# Reading a nanobody interface with a Knoellia PqqD family protein, mutation by mutation

Target, a PqqD family protein from Knoellia (possibly one domain of it): MKVQRRQDQVVDWLSRDGETIVLARRSIVRLSDVGAAVFALTERPVDIEDLARGLEAEFGPPGSGSALAATTDAVTELVRHGVVRRSE

Starting nanobody (VHH): QVQLVESGGALVQPGGSLRLSCAASGFSIINSLLRWYRQAPGKEREWVAGMSSYGDWLSYEDSVKGRFTISRDDARNTVYLQMNSLKPEDTAVYYCNVKNDGEYWGQGTQVTVSS

Structure prediction before any mutation:
């Protein structure tokens, strides 16, 4: 499974004061630092396991569950907002 | 002026508890990644606990899981580390780290666990 930024929906984005705001065609989406990291790492398609390693490197191993499970939850949220998509 | 100041470090017996505080001034912790590190004598500084800006990613080093809890009080602009069931191996200087557009470190607070 790969994850990629919805290049067809993302018009622009701005990061300031620890926040990232994504301007999509149909919405304005405020990203957390976890969401912003997913956004930053998915300019090109990335395997979800590699994405999980990237998030774990920045945020540390999660206190419960796996980095893959926590990454999957973050990706699901961004898919719901139309910021990223799954492929494969 | 931007500053992080840790407090609460003390000498405590094995099995005891401590609560460390890290007060931020000159900036808000609201949109920040919050972390605690520690450095024991003769060892490299190691990550201990982390909390993402929305609190949806909590992380703990394996040896402290179930014993340490990171938390925040946004109204007081303060990060906490509750440490329970302390062991001699937890003896270290503990450092607060806050990351947003910049990255900030405190000066550290000494925790000593010894009988």
């Amino acid at each position: 499974m790969k994850v990629q930024r919805r290049q067809d929906q993302v018009v622009d984005w701005l990061s300031r004061d620890g926040e990232t705001i994504v301007l999509a065609r149909r919405s304005i989406v405020r990203l957390s630092d976890v969401g912003a990291a997913v956004f930053a790492l998915t300019e090109r398609p990335v395997d979800i396991e590699d994405l999980a390693r990237g998030l774990e490197a920045e945020f540390g191993p999660p206190g419960s569950g796996s980095a893959l499970a926590a990454t999957t939850d973050a990706v699901t949220e961004l898919v719901r907002h139309g910021v990223v998509r799954r492929s494969e | 002026q931007v500053q992080l100041v840790e407090s609460g470090g003390a000498l405590v017996q094995p099995g005891g508890s401590l609560r460390l505080s890290c007060a931020a001034s000159g900036f808000s912790i609201i949109n920040s990644l919050l972390r605690w590190y520690r450095q024991a004598p003769g060892k490299e500084r190691e990550w201990v606990a982390g909390m993402s800006s929305y609190g949806d990613w909590l992380s703990y080093e394996d040896s402290v899981k179930g014993r340490f809890t990171i938390s925040r009080d946004d109204a007081r602009n303060t990060v906490y580390l509750q440490m329970n069931s302390l062991k001699p191996e937890d003896t270290a200087v503990y450092y607060c780290n806050v990351k947003n557009d910049g990255e900030y470190w405190g000066q550290g607070t000494q925790v000593t666990v010894s009988s």

The site has three parts. Target Val34, Leu55, Phe59, Ala67 and Ala70 form a hydrophobic helical patch beside the Gly60–Gly63 loop. Next to it are Ser32 and Asp33, and farther along lies the polar stretch from Arg16 to Glu19. The nanobody's CDR2 covers the first two parts, while CDR1 and CDR3 reach the third.

All structures and binding effects here come from computation, not from experiments. Residues are numbered sequentially along each chain, with no antibody scheme. Mutations are always in the nanobody, and each trial is compared with the parent sequence, the best design so far.

## CDR2 and the hydrophobic patch

Trial 1 combines S52P, S59F and K99T. Ser52 rests against target Phe59, Ser59 hydrogen-bonds to that residue's backbone and touches Gly60, and Lys99 grazes target Glu58. The variant ranks far worse and cannot be placed reliably on the target. Proline may strain CDR2, or phenylalanine may crowd the target loop, but the effects cannot be separated.

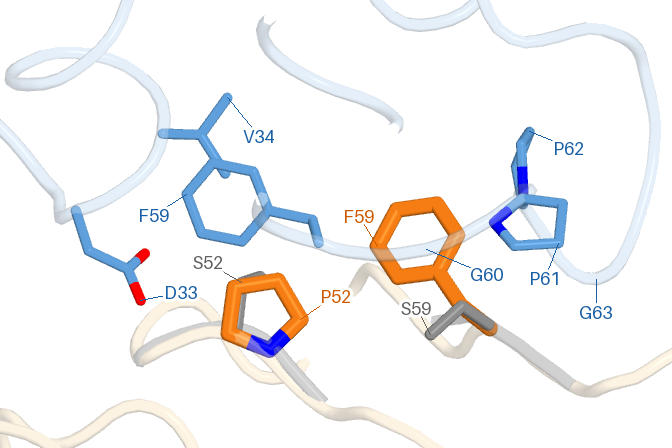
S59F and S52P near target Phe59 and Gly60, with old side chains gray, new ones orange and target residues blue. Throughout, dashed lines are the polar contacts of just the one model drawn; some don't hold up in repeat predictions, and the text doesn't count them.

Trial 2 makes W57Y alone. Trp57, in CDR2, contacts target Val34, Leu55, Phe59, Pro62, Ala67 and Ala70 and hydrogen-bonds to the Gly60 backbone. The modelled interaction gets much weaker, and the binding geometry becomes uncertain. Tyrosine is probably too small and too polar at its tip to replace the indole.

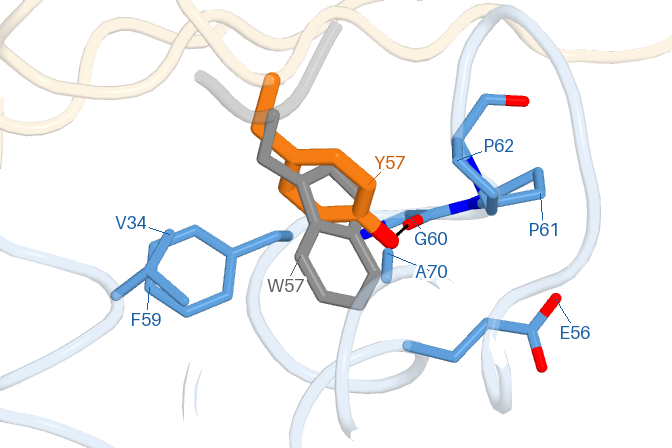
W57Y among target Val34, Phe59, Pro62 and Ala70.

Trial 3 brings together N31Y, S59A and D101Y. Asn31 (CDR1) hydrogen-bonds to target Glu19, Ser59 to the Phe59 backbone, and Asp101 (CDR3) to the backbone of Asp17 and Gly18. The set is predicted to be strongly deleterious, with no dependable docking. Giving up several polar partners at once is a plausible cause.

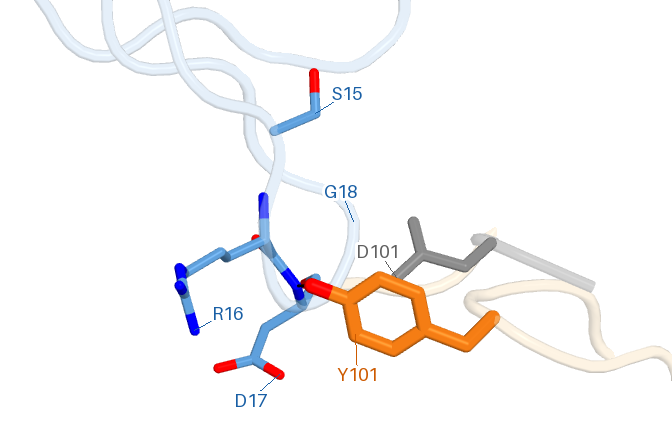
D101Y beside target Arg16, Asp17 and Gly18.

Trial 4 tests L33V, S53G and W57F. Leu33 (CDR1) leans on target Phe59, Ser53 hydrogen-bonds to target Asp33 through side chain and backbone, and Trp57 covers the hydrophobic patch. This design is expected to be a much weaker binder, and its placement is unresolved. Losing the indole may be enough, though it is not isolated here.

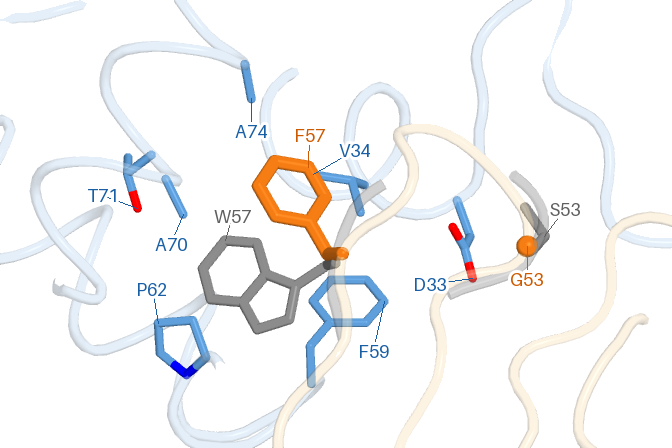
W57F and S53G with target Asp33, Val34, Phe59 and Pro62.

Trial 5 returns to that tryptophan with W57M. It ranks far worse, again without a trustworthy orientation. Methionine is hydrophobic, so greasiness alone seems insufficient: the patch probably needs the broad, rigid ring and perhaps its hydrogen bond.

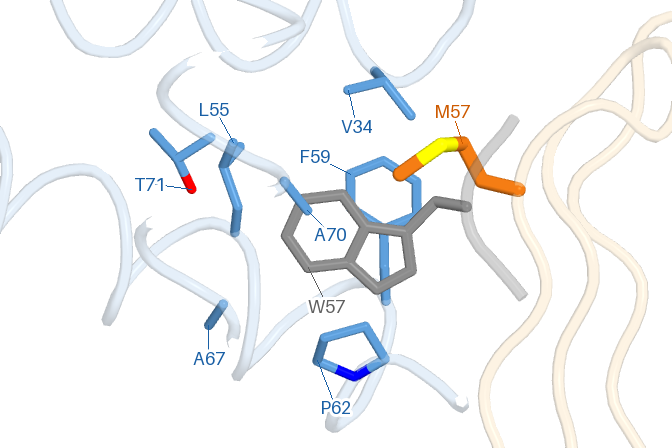
W57M facing target Val34, Leu55, Phe59 and Ala70.

## CDR1 and the flanks of the patch

Trial 6, L33Y, replaces the leucine that touches target Phe59. The mutation is predicted to be strongly deleterious, and no convincing complex emerges. There may be too little room here for an aromatic ring.

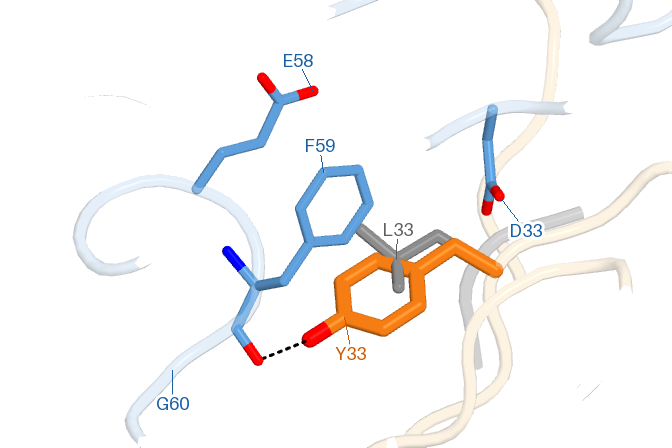
L33Y near target Asp33, Glu58 and Phe59.

Trial 7 changes CDR2 with Y54P, L58T and S59Y. Tyr54 lies against target Ser32, Leu58 pairs backbone to backbone with Gly63, and Ser59 bonds to the Phe59 backbone. The modelled interaction weakens sharply, leaving the arrangement in doubt. Proline could distort the turn, and tyrosine could obstruct the close approach to the target loop.

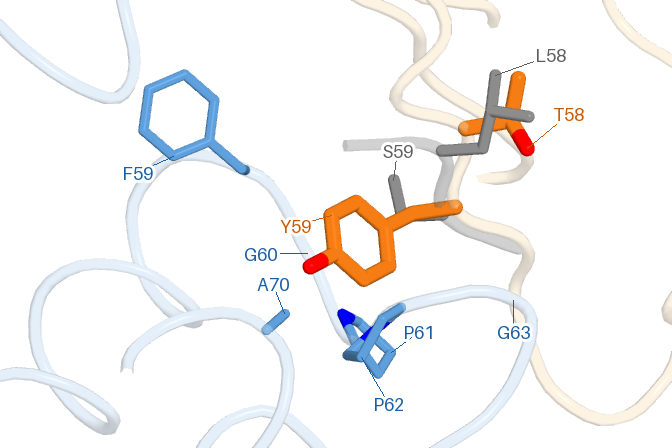
S59Y and L58T along target Phe59 to Gly63.

Trial 8 groups N31Y, Y54M and D101R. The old residues meet target Gly18 and Glu19, Ser32, and Arg16 to Gly18, respectively, with Asp101 close to the like-charged Asp17. The variant ranks worse and has no reliable fit. Arginine removes that repulsion, but it probably cannot replace the aspartate's backbone hydrogen bonds, and the other mutations may also cost something.

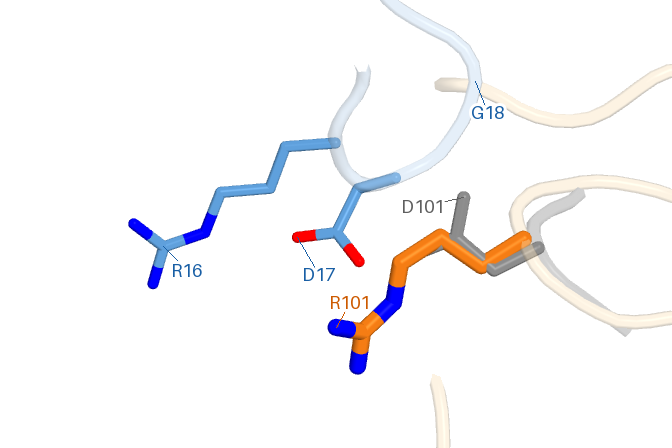
D101R next to target Arg16, Asp17 and Gly18.

Trial 9 puts a positive charge in place of the leucine beside target Phe59, with L33R. A weaker binder is expected, though the drop is smaller than with tyrosine. Its position on the target is uncertain. Acidic target residues are nearby, but arginine's length may outweigh any attraction.

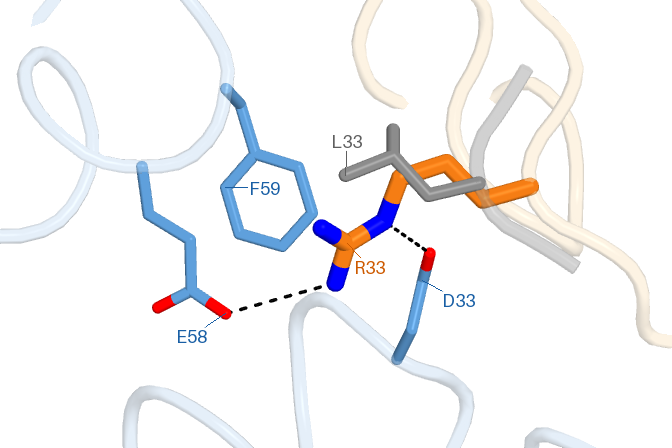
L33R with target Asp33, Glu58 and Phe59.

Trial 10 combines N31Y, W57S and S59Y, altering the contacts with target Glu19, the hydrophobic patch and the Phe59 backbone. It ranks far worse, and the chains find no well-defined arrangement. Serine would leave the patch largely uncovered, which fits the earlier Trp57 results.

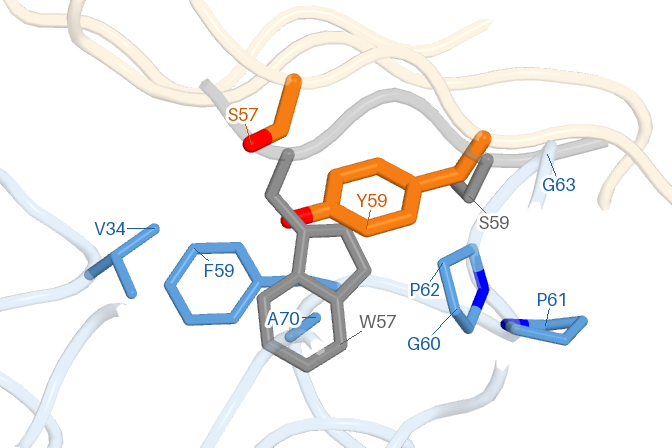
W57S and S59Y near target Val34, Phe59, Gly60 and Pro62.

Trial 11 introduces L33W, S53E and D101Y, at residues that contact target Phe59, Asp33 and the Asp17–Gly18 backbone. The modelled interaction gets much weaker, with no credible binding mode. Crowding at position 33, an acid facing target Asp33 and lost hydrogen bonds at position 101 are all candidates.

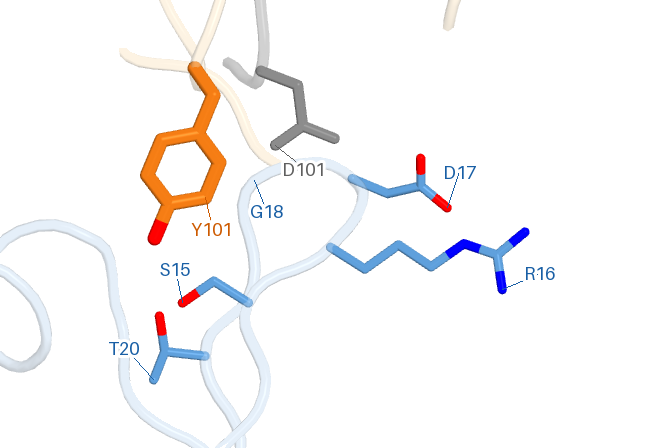
D101Y alongside target Arg16, Asp17 and Gly18.

Trial 12 isolates S53Y, at the serine that hydrogen-bonds to target Asp33. It is predicted to be strongly deleterious, and the docking is unsettled. Tyrosine keeps a hydroxyl but carries it much farther out, so the spot likely calls for a compact polar group.

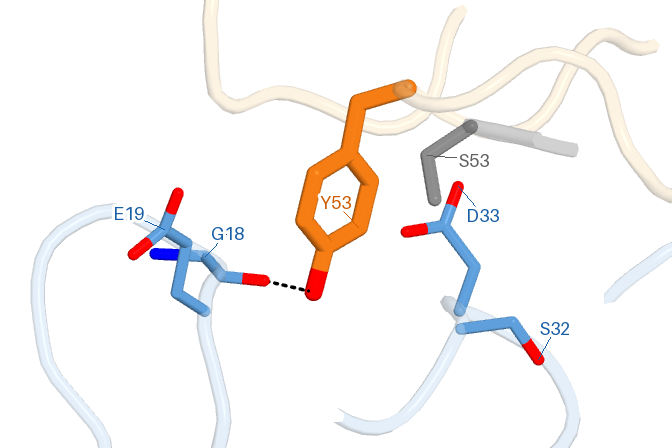
S53Y near target Gly18, Ser32 and Asp33.

Trial 13 applies L33I, Y54S and D56P. Leu33 touches target Phe59, Tyr54 touches Ser32, and Asp56 sits near the like-charged target Asp33. The result ranks far worse and yields no firm placement. Any electrostatic relief may be swamped by losing the aromatic ring or constraining CDR2 with proline.

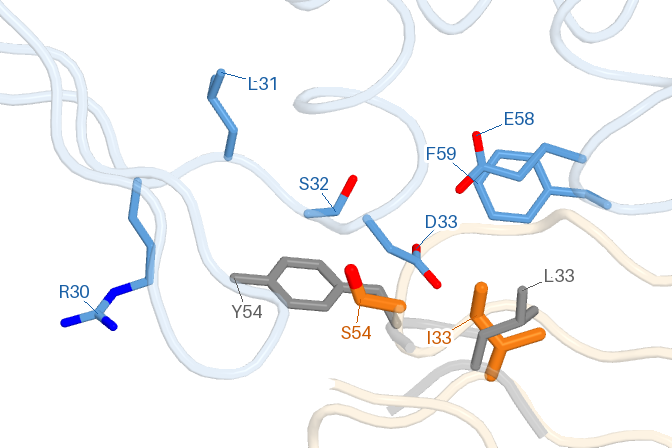
Y54S and L33I with target Ser32, Asp33 and Phe59.

## CDR3 and the CDR2 turn

Trial 14 is N100R, at a CDR3 asparagine that only brushes target Gly18. The modelled interaction gets stronger. Arg100 lies against target Asp17 and Gly18, and Ser59 gains contact with Pro61. A longer, positive side chain plausibly suits this acidic loop, although no salt bridge appears. The variant becomes the parent sequence.

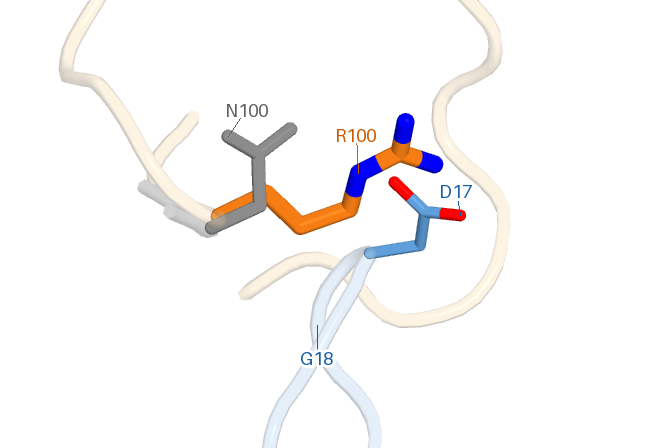
N100R beside target Asp17 and Gly18.

Trial 15 adds S52D, S53P and D101L. The serines contact target Phe59 and Asp33, while Asp101 bonds to the Asp17–Gly18 backbone. A much weaker binder is expected, and its orientation is unclear. Proline lacks a backbone NH, leucine's side chain cannot hydrogen-bond, and aspartate puts charge against an aromatic ring; any of these could contribute.

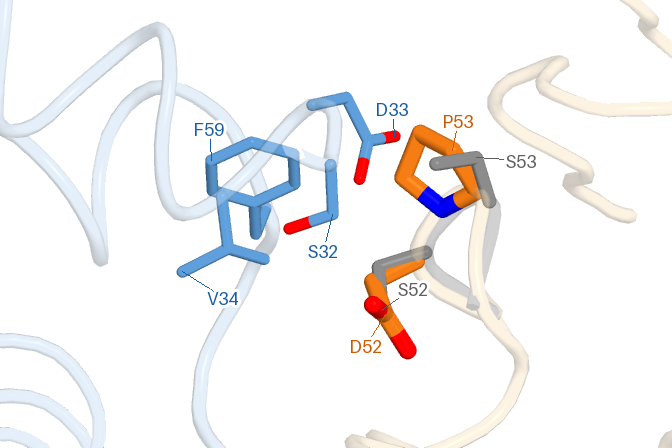
S53P and S52D near target Ser32, Asp33 and Phe59.

Trial 16 tests I30S, S53N and Y54W. Ile30 (CDR1) has no consistent target contact, Ser53 bonds to target Asp33, and Tyr54 touches Ser32. Together they are predicted to be beneficial, and all are carried forward.

Asn53 hydrogen-bonds to the backbones of target Gly18 and Asp33, and Trp54 spreads over Arg30, Leu31 and Ser32. Ser30 remains uninvolved. Asp56 gains a hydrogen bond to target Ser32 and contact with Val34, while Ser59 trades its Phe59 backbone bond and its packing with Pro61 for a Pro61 backbone bond. Wider coverage and polar bridging probably help, but no single mutation can take the credit.

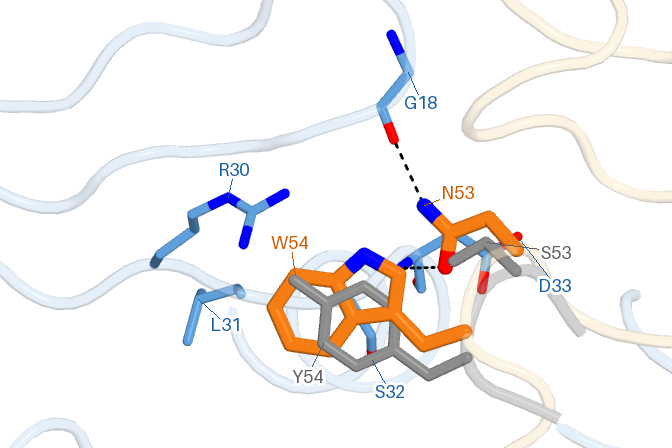
S53N and Y54W with target Gly18 and Arg30 to Asp33.

Trial 17 makes R100K, at the arginine lying against target Asp17 and Gly18. It ranks better and joins the parent sequence. Lys100 keeps those contacts and forms a salt bridge with Asp17. Elsewhere, nanobody Arg35 pairs with target Glu58, and Ser59 regains its Phe59 backbone bond. Lysine's compact charged tip may simply meet Asp17 more easily.

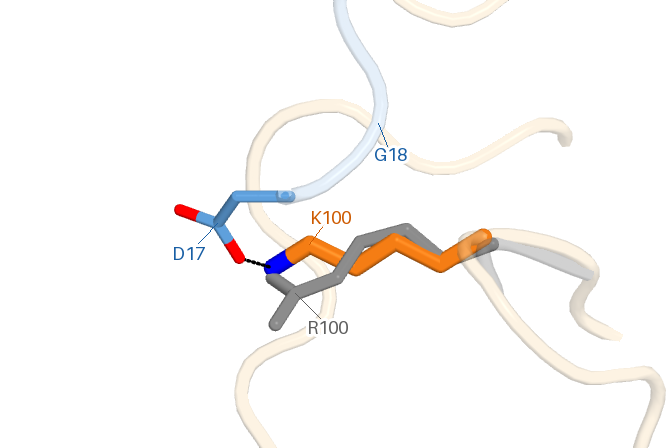
R100K against target Asp17 and Gly18.

## Side chains around target Asp33

Trial 18, L33S, replaces the nanobody leucine touching target Phe59. The design is expected to be a stronger binder, and the mutation is kept. Ser33 gives up that contact and only skims target Asp33, so the contacts do not explain the gain. Relief of crowding would fit the results with tyrosine and arginine.

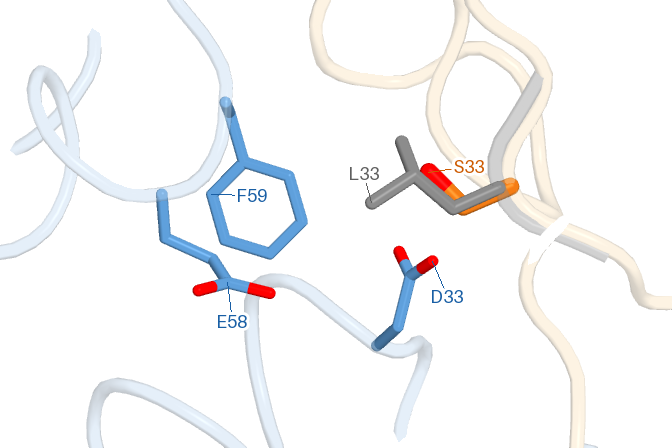
L33S near target Asp33, Glu58 and Phe59.

Trial 19 is D56S. Asp56 now hydrogen-bonds to target Ser32 and touches Val34, while still sitting near the negative Asp33. The modelled interaction gets weaker, so Asp56 stays. Ser56 loses the hydrogen bond and only grazes Val34, suggesting that those contacts are worth more than the repulsion costs.

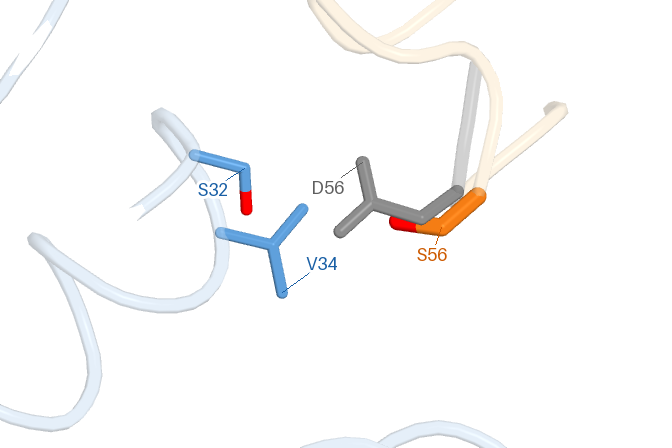
D56S beside target Ser32 and Val34.

## The whole interface

The best design comes from trial 18 and carries I30S, L33S, S53N, Y54W and N100K. It ranks far better than the start, with a confidently predicted interface.

Final nanobody: QVQLVESGGALVQPGGSLRLSCAASGFSISNSSLRWYRQAPGKEREWVAGMSNWGDWLSYEDSVKGRFTISRDDARNTVYLQMNSLKPEDTAVYYCNVKKDGEYWGQGTQVTVSS

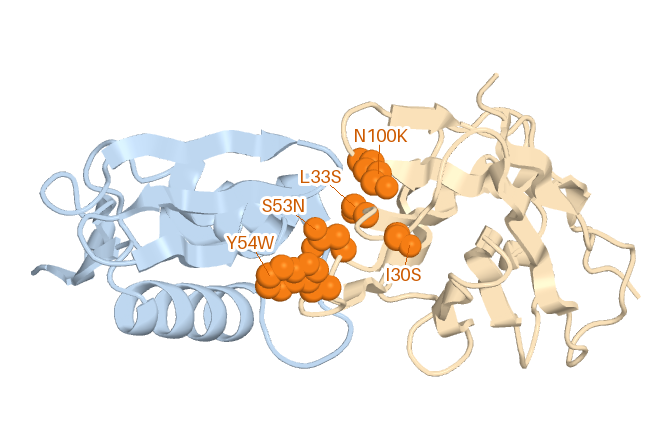
The final complex, with the target pale blue, the nanobody pale orange and side chains that differ from the start as orange spheres.

The predictions favor tryptophan at nanobody position 57, covering the hydrophobic patch around target Phe59. Beside it, Leu58, Ser59 and framework Tyr60 and Lys65 hydrogen-bond along the backbone of target residues 59 to 63. Ser52 and Ser59 are sensible to keep, although their replacements appear only in combinations.

Around target Ser32 and Asp33, the favored arrangement is a compact polar Asn53, a broad aromatic Trp54 and a hydrogen-bonding Asp56, with a small serine at nanobody position 33. The target's acidic residues suit positive partners: Lys100 for Asp17, and Arg35 and Lys99 for Glu58. Asp101 holds the Asp17–Gly18 backbone in every parent sequence.

The predictions argue against shrinking Trp57, placing bulky side chains at positions 33 or 53, and removing an aspartate merely because a like charge is nearby. Prolines in CDR2 also look risky, though that evidence comes only from combined mutations.